The target is the N-acyltransferase YncA from Rosistilla.

Target sequence: MLIRDAVQSDLDAIFEILNHEILTGVNTFKLDPLSPAQQQAWWQLHTADAFPVLAAEDPAAALMGWASLSPWSLTAGGYHRTSEVSVWIGEPFRGQGVGKALFAALIDRAHRIGHRVLLSKVEASNQASLALHHRFGFRDVGIMHGVGDKFDRELDVAILELDLRQSN

Starting minibinder: DDDDDDEDEEELNERVEAATKRLIKTIEFFLKVYKEAVKKNGGSLDFSKQQVDDLLMLLEVVIFHASRLSRAIKKKAESQ

In silico complex, binder last:
Amino acid sequence: MLIRDAVQSDLDAIFEILNHEILTGVNTFKLDPLSPAQQQAWWQLHTADAFPVLAAEDPAAALMGWASLSPWSLTAGGYHRTSEVSVWIGEPFRGQGVGKALFAALIDRAHRIGHRVLLSKVEASNQASLALHHRFGFRDVGIMHGVGDKFDRELDVAILELDLRQSN
Amino acid sequence: DDDDDDEDEEELNERVEAATKRLIKTIEFFLKVYKEAVKKNGGSLDFSKQQVDDLLMLLEVVIFHASRLSRAIKKKAESQ
């Protein structure tokens, strides 16, 4: 397994993974897949110097998963040292340590970039994701109750934070 | 102690130049999508829901890069 920076040509595989979760799961509250224009907008938002996207690649060059740092706010510049973590694993590749490898690489990259705080939103019943976050030193901030609606279910979101100045 | 405050003049120039190039690229892509939508509509500005959603998301990205450029320019000015 190779962890590398994502490139423009990864975009289709990145959104194939995300769109599967959008349509079938509760680990995102997005309801509709992003259009090609929206995917390009998303790509333009993620810059290697501040908001990177990392890809996990298997020996056959299949995209196993990806991770990103995203701006916490698109409009409030005071958040420029704060970013949101996202990690997504393709279903065939789950349970192989891909998420742990991406998370470790992403946190290391966040240190090198100079971010101060990483934030994460986790659907509150996703105990595997919560455990992974706690393993890497994320602390619970709280739970937002009933904020999501998907598949006729009322969903809660756990908010977690990592202060990079204290974590390493 | 913020690492941005300790950057030399060359690093500050590079930040302004990079932010400018990113803003220009996002504006160019917005214009491409806008023009394609108008052409698809026969010159009408009565955009579909999907066209509106696309254009609004692209505008948010333009605003984000404009804000980054603004901070880079301000940081460079304050270093003098």

Every structure and binding outcome here was computed, not measured.

## Step 1: Asp4→Tyr/Lys25→Arg/Phe64→Val

According to the prediction, these mutations made the binder worse at holding the target. Phe64 had rested against the target's Leu45, Phe51, Pro71 and Leu74, whereas valine reached only the leucines, probably leaving this hydrophobic patch underfilled. Tyr4 also traded a salt bridge to target Arg81 for packing. The starting sequence remained the working design.

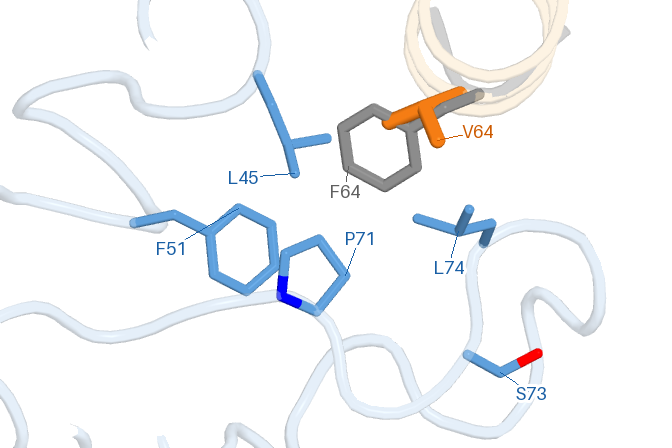
Phe64→Val, with the old side chain gray, the new one orange, and target Leu45, Phe51, Pro71, Ser73 and Leu74 blue. Here and below, any dashes link polar atoms that lie close in one sampled model; some don't hold up in repeat predictions, and the text doesn't count them.

## Step 2: Thr26→Pro/Phe64→His

Where this pair was introduced, predicted affinity slipped. Pro26 still met target Gln44, and His64 touched the same residues as phenylalanine, so no lost contact explained the drop. A more polar ring may have suited the greasy patch less well.

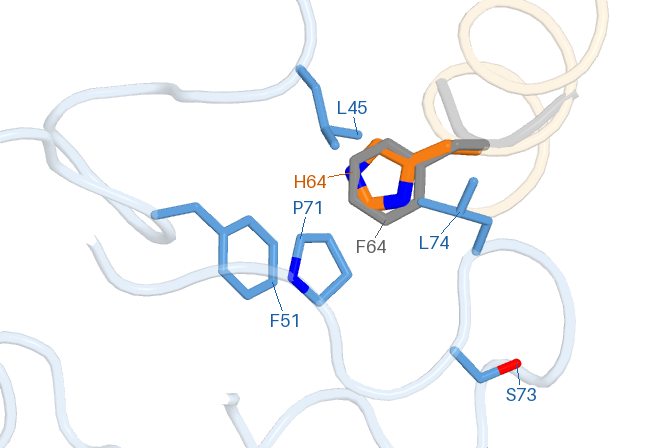
Phe64→His beside target Leu45, Phe51, Pro71 and Leu74.

## Step 3: Asp3→Tyr/Met57→Ile

With these mutations in place, the modelled binder underperformed the working design. Met57 had spanned target Gln38, Ala41 and Trp42, but the shorter, branched isoleucine kept only Ala41. Position 3 made no lasting contact either way, making lost reach at 57 the likelier cause.

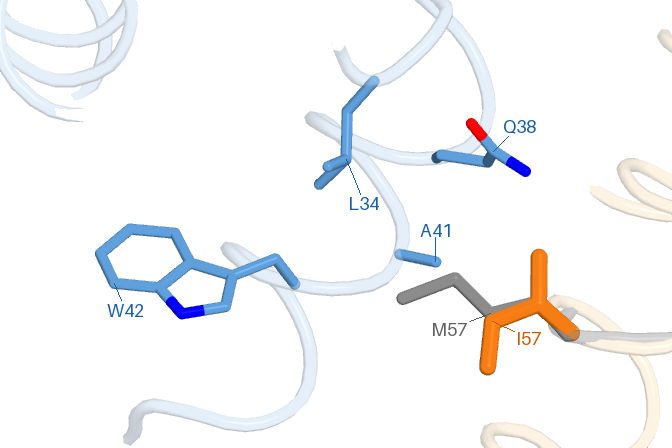
Met57→Ile near target Gln38, Ala41 and Trp42.

## Step 4: Asp4→Glu/Met57→Gln/Val61→Tyr

This trio rendered the binder far less potent in the prediction. The binder could not be placed reliably, leaving no new contacts to interpret. Val61 had sat against target Ala41 and Gln44, where tyrosine may have been too bulky, while glutamine made position 57 more polar.

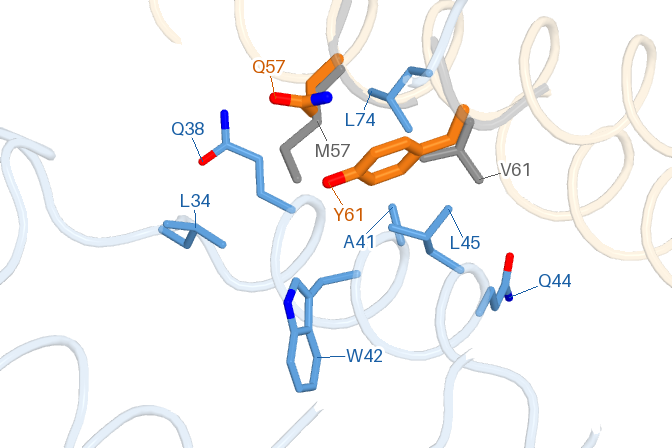
Val61→Tyr and Met57→Gln with target Gln38, Ala41, Trp42 and Gln44.

## Step 5: Val61→Leu/His65→Val

When both mutations were made, predicted binding went down sharply. Again, no dependable bound arrangement emerged. A valine side chain cannot reproduce His65's hydrogen bond to the backbone of target Gln44, and leucine may have crowded position 61.

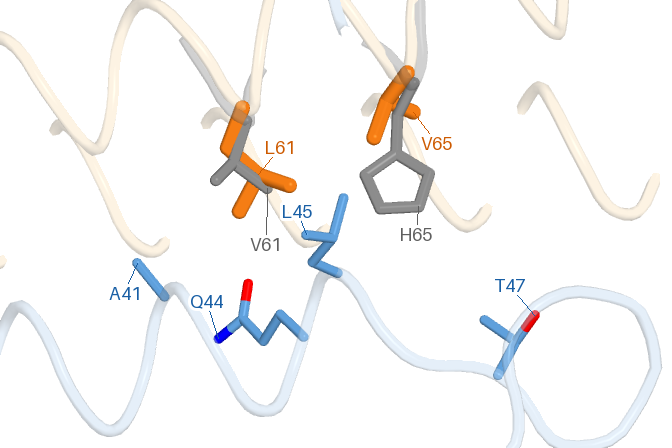
Val61→Leu and His65→Val with target Ala41, Gln44, Leu45 and Thr47.

## Step 6: Arg22→Gln/Met57→Leu

The prediction had this variant holding the target less well. Gln22 stayed against target Thr47 but, being neutral, lost the salt bridge to Asp49. Leu57 kept target Gln38 and Ala41 but missed Trp42. Either loss could have mattered.

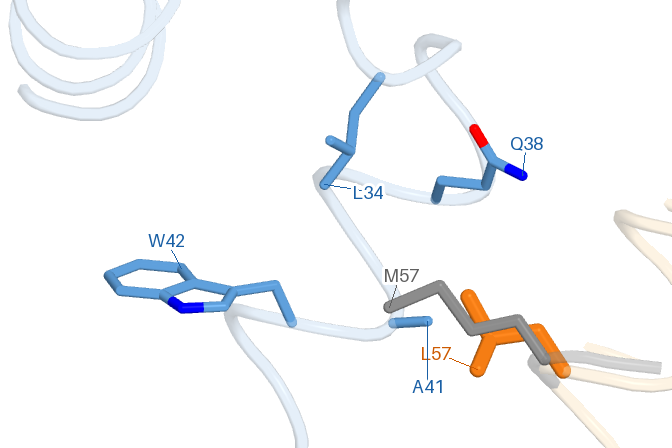
Met57→Leu near target Gln38, Ala41 and Trp42.

## Step 7: Asp4→Ala/Asp54→Ser/Arg71→Lys

With these substitutions, computed affinity fell steeply. Ala4 gave up the salt bridge to target Arg81. Ser54 still hydrogen-bonded to target Ser35 but no longer touched Ala37, while Lys71 stayed against target His80. The binder's Phe29 also lost target Gln44, so several small losses may have added up.

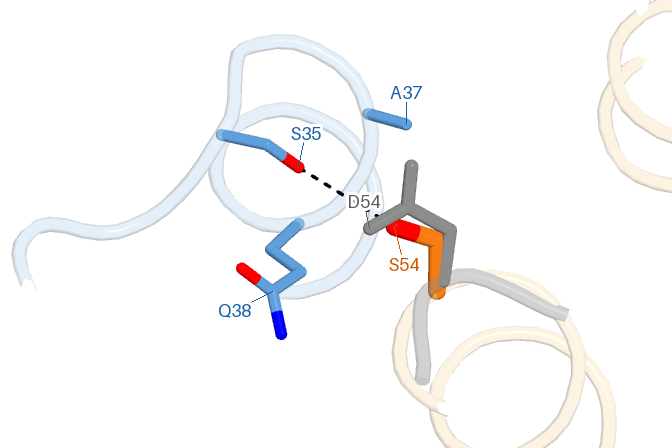
Asp54→Ser beside target Ser35, Ala37 and Gln38.

## Step 8: Asp2→Pro/Phe29→Tyr/Arg68→Pro

Carrying these mutations, the binder roughly matched the working design in the prediction, and they were not kept. Tyr29 preserved an aromatic ring against target Ala37 and Gln40, though it lost Gln44. Pro2 dropped a salt bridge to target Arg81, and Arg68 had only grazed the target, suggesting that neither position was essential.

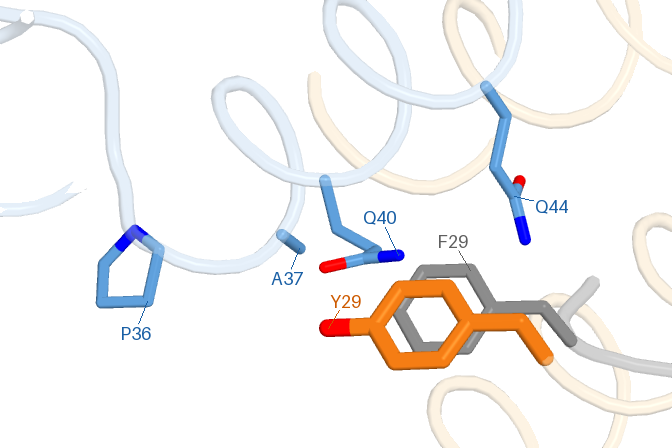
Phe29→Tyr near target Pro36, Ala37, Gln40 and Gln44.

## Step 9: Lys25→Gln/Phe29→Ser/Val61→Thr

These changes left the binder less potent in the model. Ser29 offered a hydrogen bond to target Gln44 in place of the ring's broad packing. Thr61, about valine's size but polar, lost target Ala41. Both plausibly thinned the nonpolar cover over the target helix.

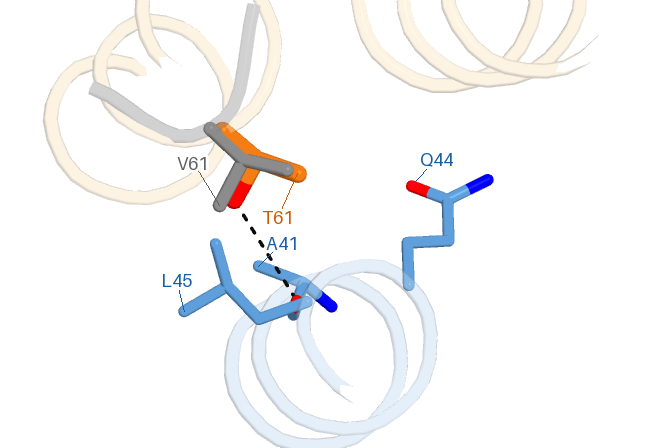
Val61→Thr beside target Ala41, Gln44 and Leu45.

## Step 10: Lys25→Tyr/Met57→Thr/Ser67→Gln

Once these mutations were made, predicted binding went down. Tyr25 gained packing against target Gln44, and Gln67 a hydrogen bond to the backbone of target Thr75. Those gains apparently could not offset the short Thr57 losing target Ala41 and Trp42, and Phe29 losing target Ala37.

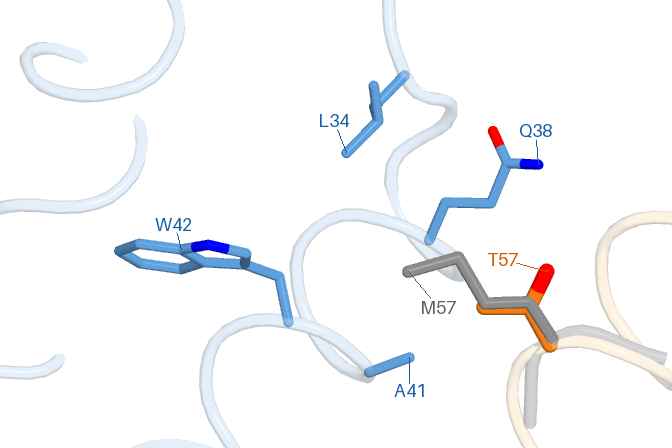
Met57→Thr near target Gln38, Ala41 and Trp42.

## Step 11: Ala18→Leu/Arg22→His/Met57→Phe

According to the prediction, this set made the binder better at holding the target, and it became the working design. Phe57 kept target Gln38 and Ala41 and reached Leu34 instead of Trp42, consistent with a large hydrophobic side chain suiting this spot. Leu18 added packing against target Asp49, while His22 replaced the salt bridge to that residue with a hydrogen bond. The binder's Asp54 and Leu58 also picked up target Gln38 and Ala37, respectively. No single mutation could be credited.

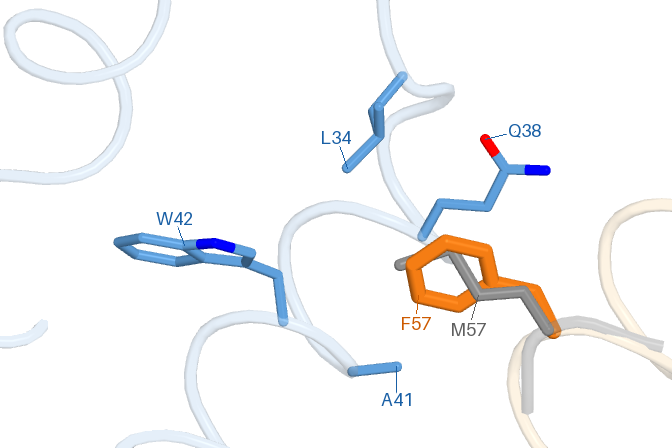
Met57→Phe near target Leu34, Gln38, Ala41 and Trp42.

## Step 12: Phe64→Ile/Arg68→Lys/Arg71→Asp

Where these were introduced, modelled affinity slipped below that of the new working design. Like valine earlier, Ile64 lost target Phe51 and Pro71, suggesting that hydrophobicity without the ring's reach was insufficient. Lys68 also let go of target Phe51, and Asp71 of target His80.

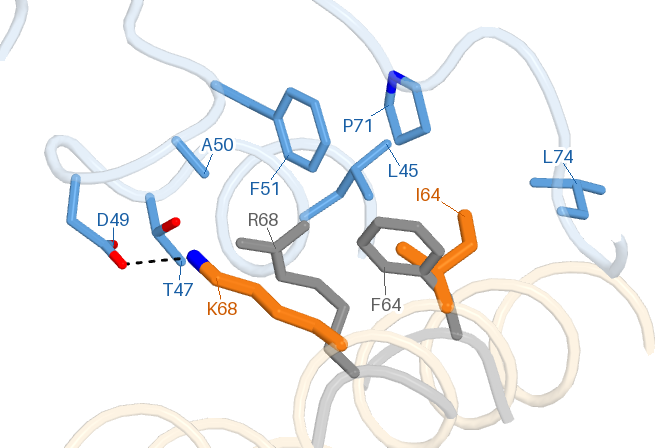
Phe64→Ile and Arg68→Lys with target Leu45, Phe51, Pro71 and Leu74.

## Step 13: Thr26→Ser/Phe29→Leu

With this pair in place, the binder was predicted to underperform the working design. Ser26 exchanged packing against target Gln44 for a backbone hydrogen bond, and Leu29 shifted from target Ala37 to Ala41. The smaller side chains may have covered the helix less snugly.

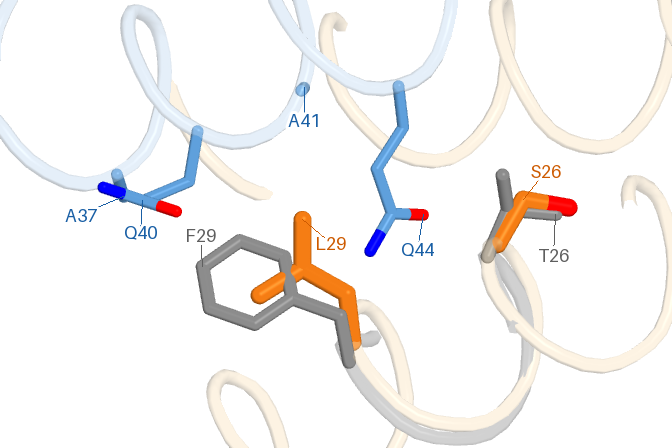
Phe29→Leu and Thr26→Ser beside target Ala37, Gln40, Ala41 and Gln44.

## Step 14: His65→Pro/Arg71→Thr

These mutations rendered the binder far less potent in the calculation. Pro65 lost the hydrogen bond to target Gln44's backbone and may have distorted the binder's second helix. Thr71 lost target His80, and His22 its bond to target Asp49. Together with step 5, this pointed to His65, although it was never changed alone.

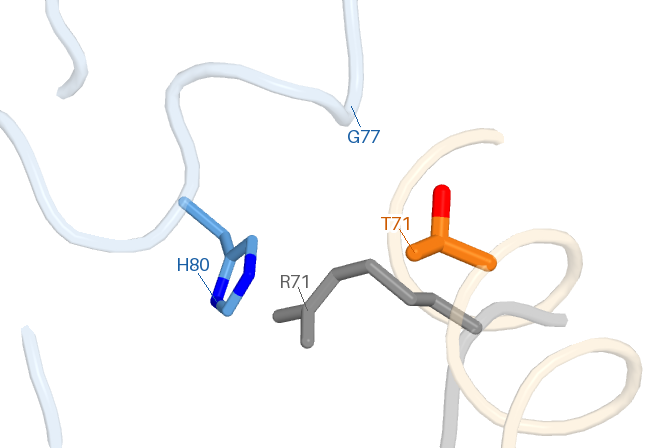
Arg71→Thr near target Gly77 and His80.

## Step 15: Thr26→Pro/Arg71→Asp

When these two were combined, predicted binding went up, and both entered the working design. Pro26 stayed against target Gln44, and the binder's Val61 regained a contact with that residue lost in step 11. Asp71 gave up target His80, which was apparently dispensable. The contacts only partly explained the gain. Each mutation had appeared in a weaker variant, in steps 2 and 12, which cast further suspicion on the Phe64 replacements there.

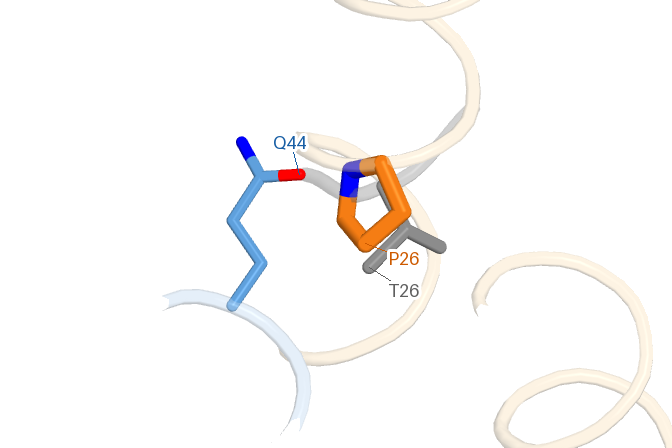
Thr26→Pro beside target Gln44.

## Step 16: Phe29→Leu/Phe64→His

The prediction had this pair making the binder far worse at holding the target. Leu29 again swapped target Ala37 for Ala41. His64 gained a hydrogen bond to the backbone of target Leu74 but lost Phe51, probably a poor exchange for aromatic packing. Neither mutation was kept.

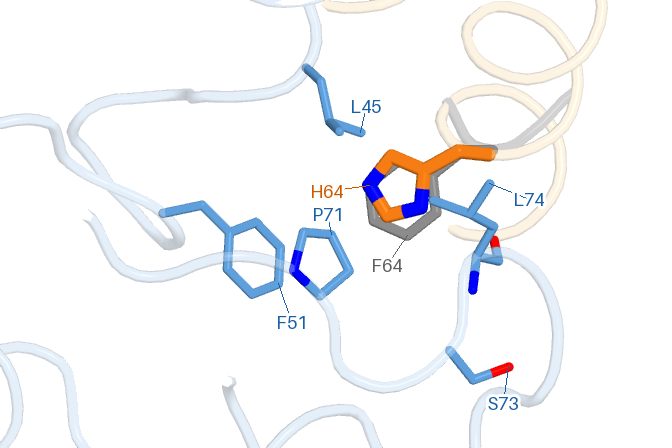
Phe64→His with target Leu45, Phe51, Pro71 and Leu74.

## What the predictions favored

The best design came from step 15. It carried Ala18→Leu/Arg22→His/Thr26→Pro/Met57→Phe/Arg71→Asp and was predicted to bind far better than the start, with a confidently modelled interface.

Final sequence: DDDDDDEDEEELNERVELATKHLIKPIEFFLKVYKEAVKKNGGSLDFSKQQVDDLLFLLEVVIFHASRLSDAIKKKAESQ

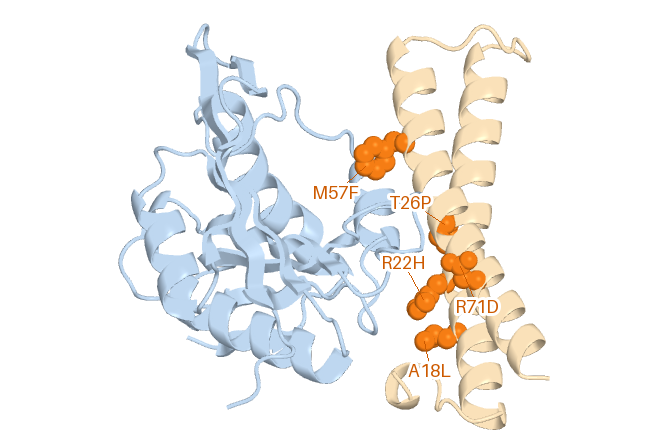
The final complex, with the target pale blue, the binder pale orange, and side chains that differ from the start as orange spheres.

The predictions favored a hydrophobic binder face built around aromatic rings: Phe64 on the target's Leu45, Phe51, Pro71 and Leu74, Phe57 on its Leu34, Gln38, Ala41 and (in the final model) Trp42, and Phe29 on its Ala37 and Gln40, where tyrosine also seemed tolerated. The binder's Leu58 and compact Val61 filled in between, with Pro26 against target Gln44.

Around that face, they favored hydrogen bonds from Asp54 to target Ser35 and Gln38, from His65 to target Gln44's backbone, and from His22 to target Asp49, which Leu18 also touched.

Since mutations always came in groups, the things to avoid remain inferences: smaller or more polar side chains replacing the rings at 29, 57 and 64, bulkier or polar ones at 61, and loss of Asp54 or His65.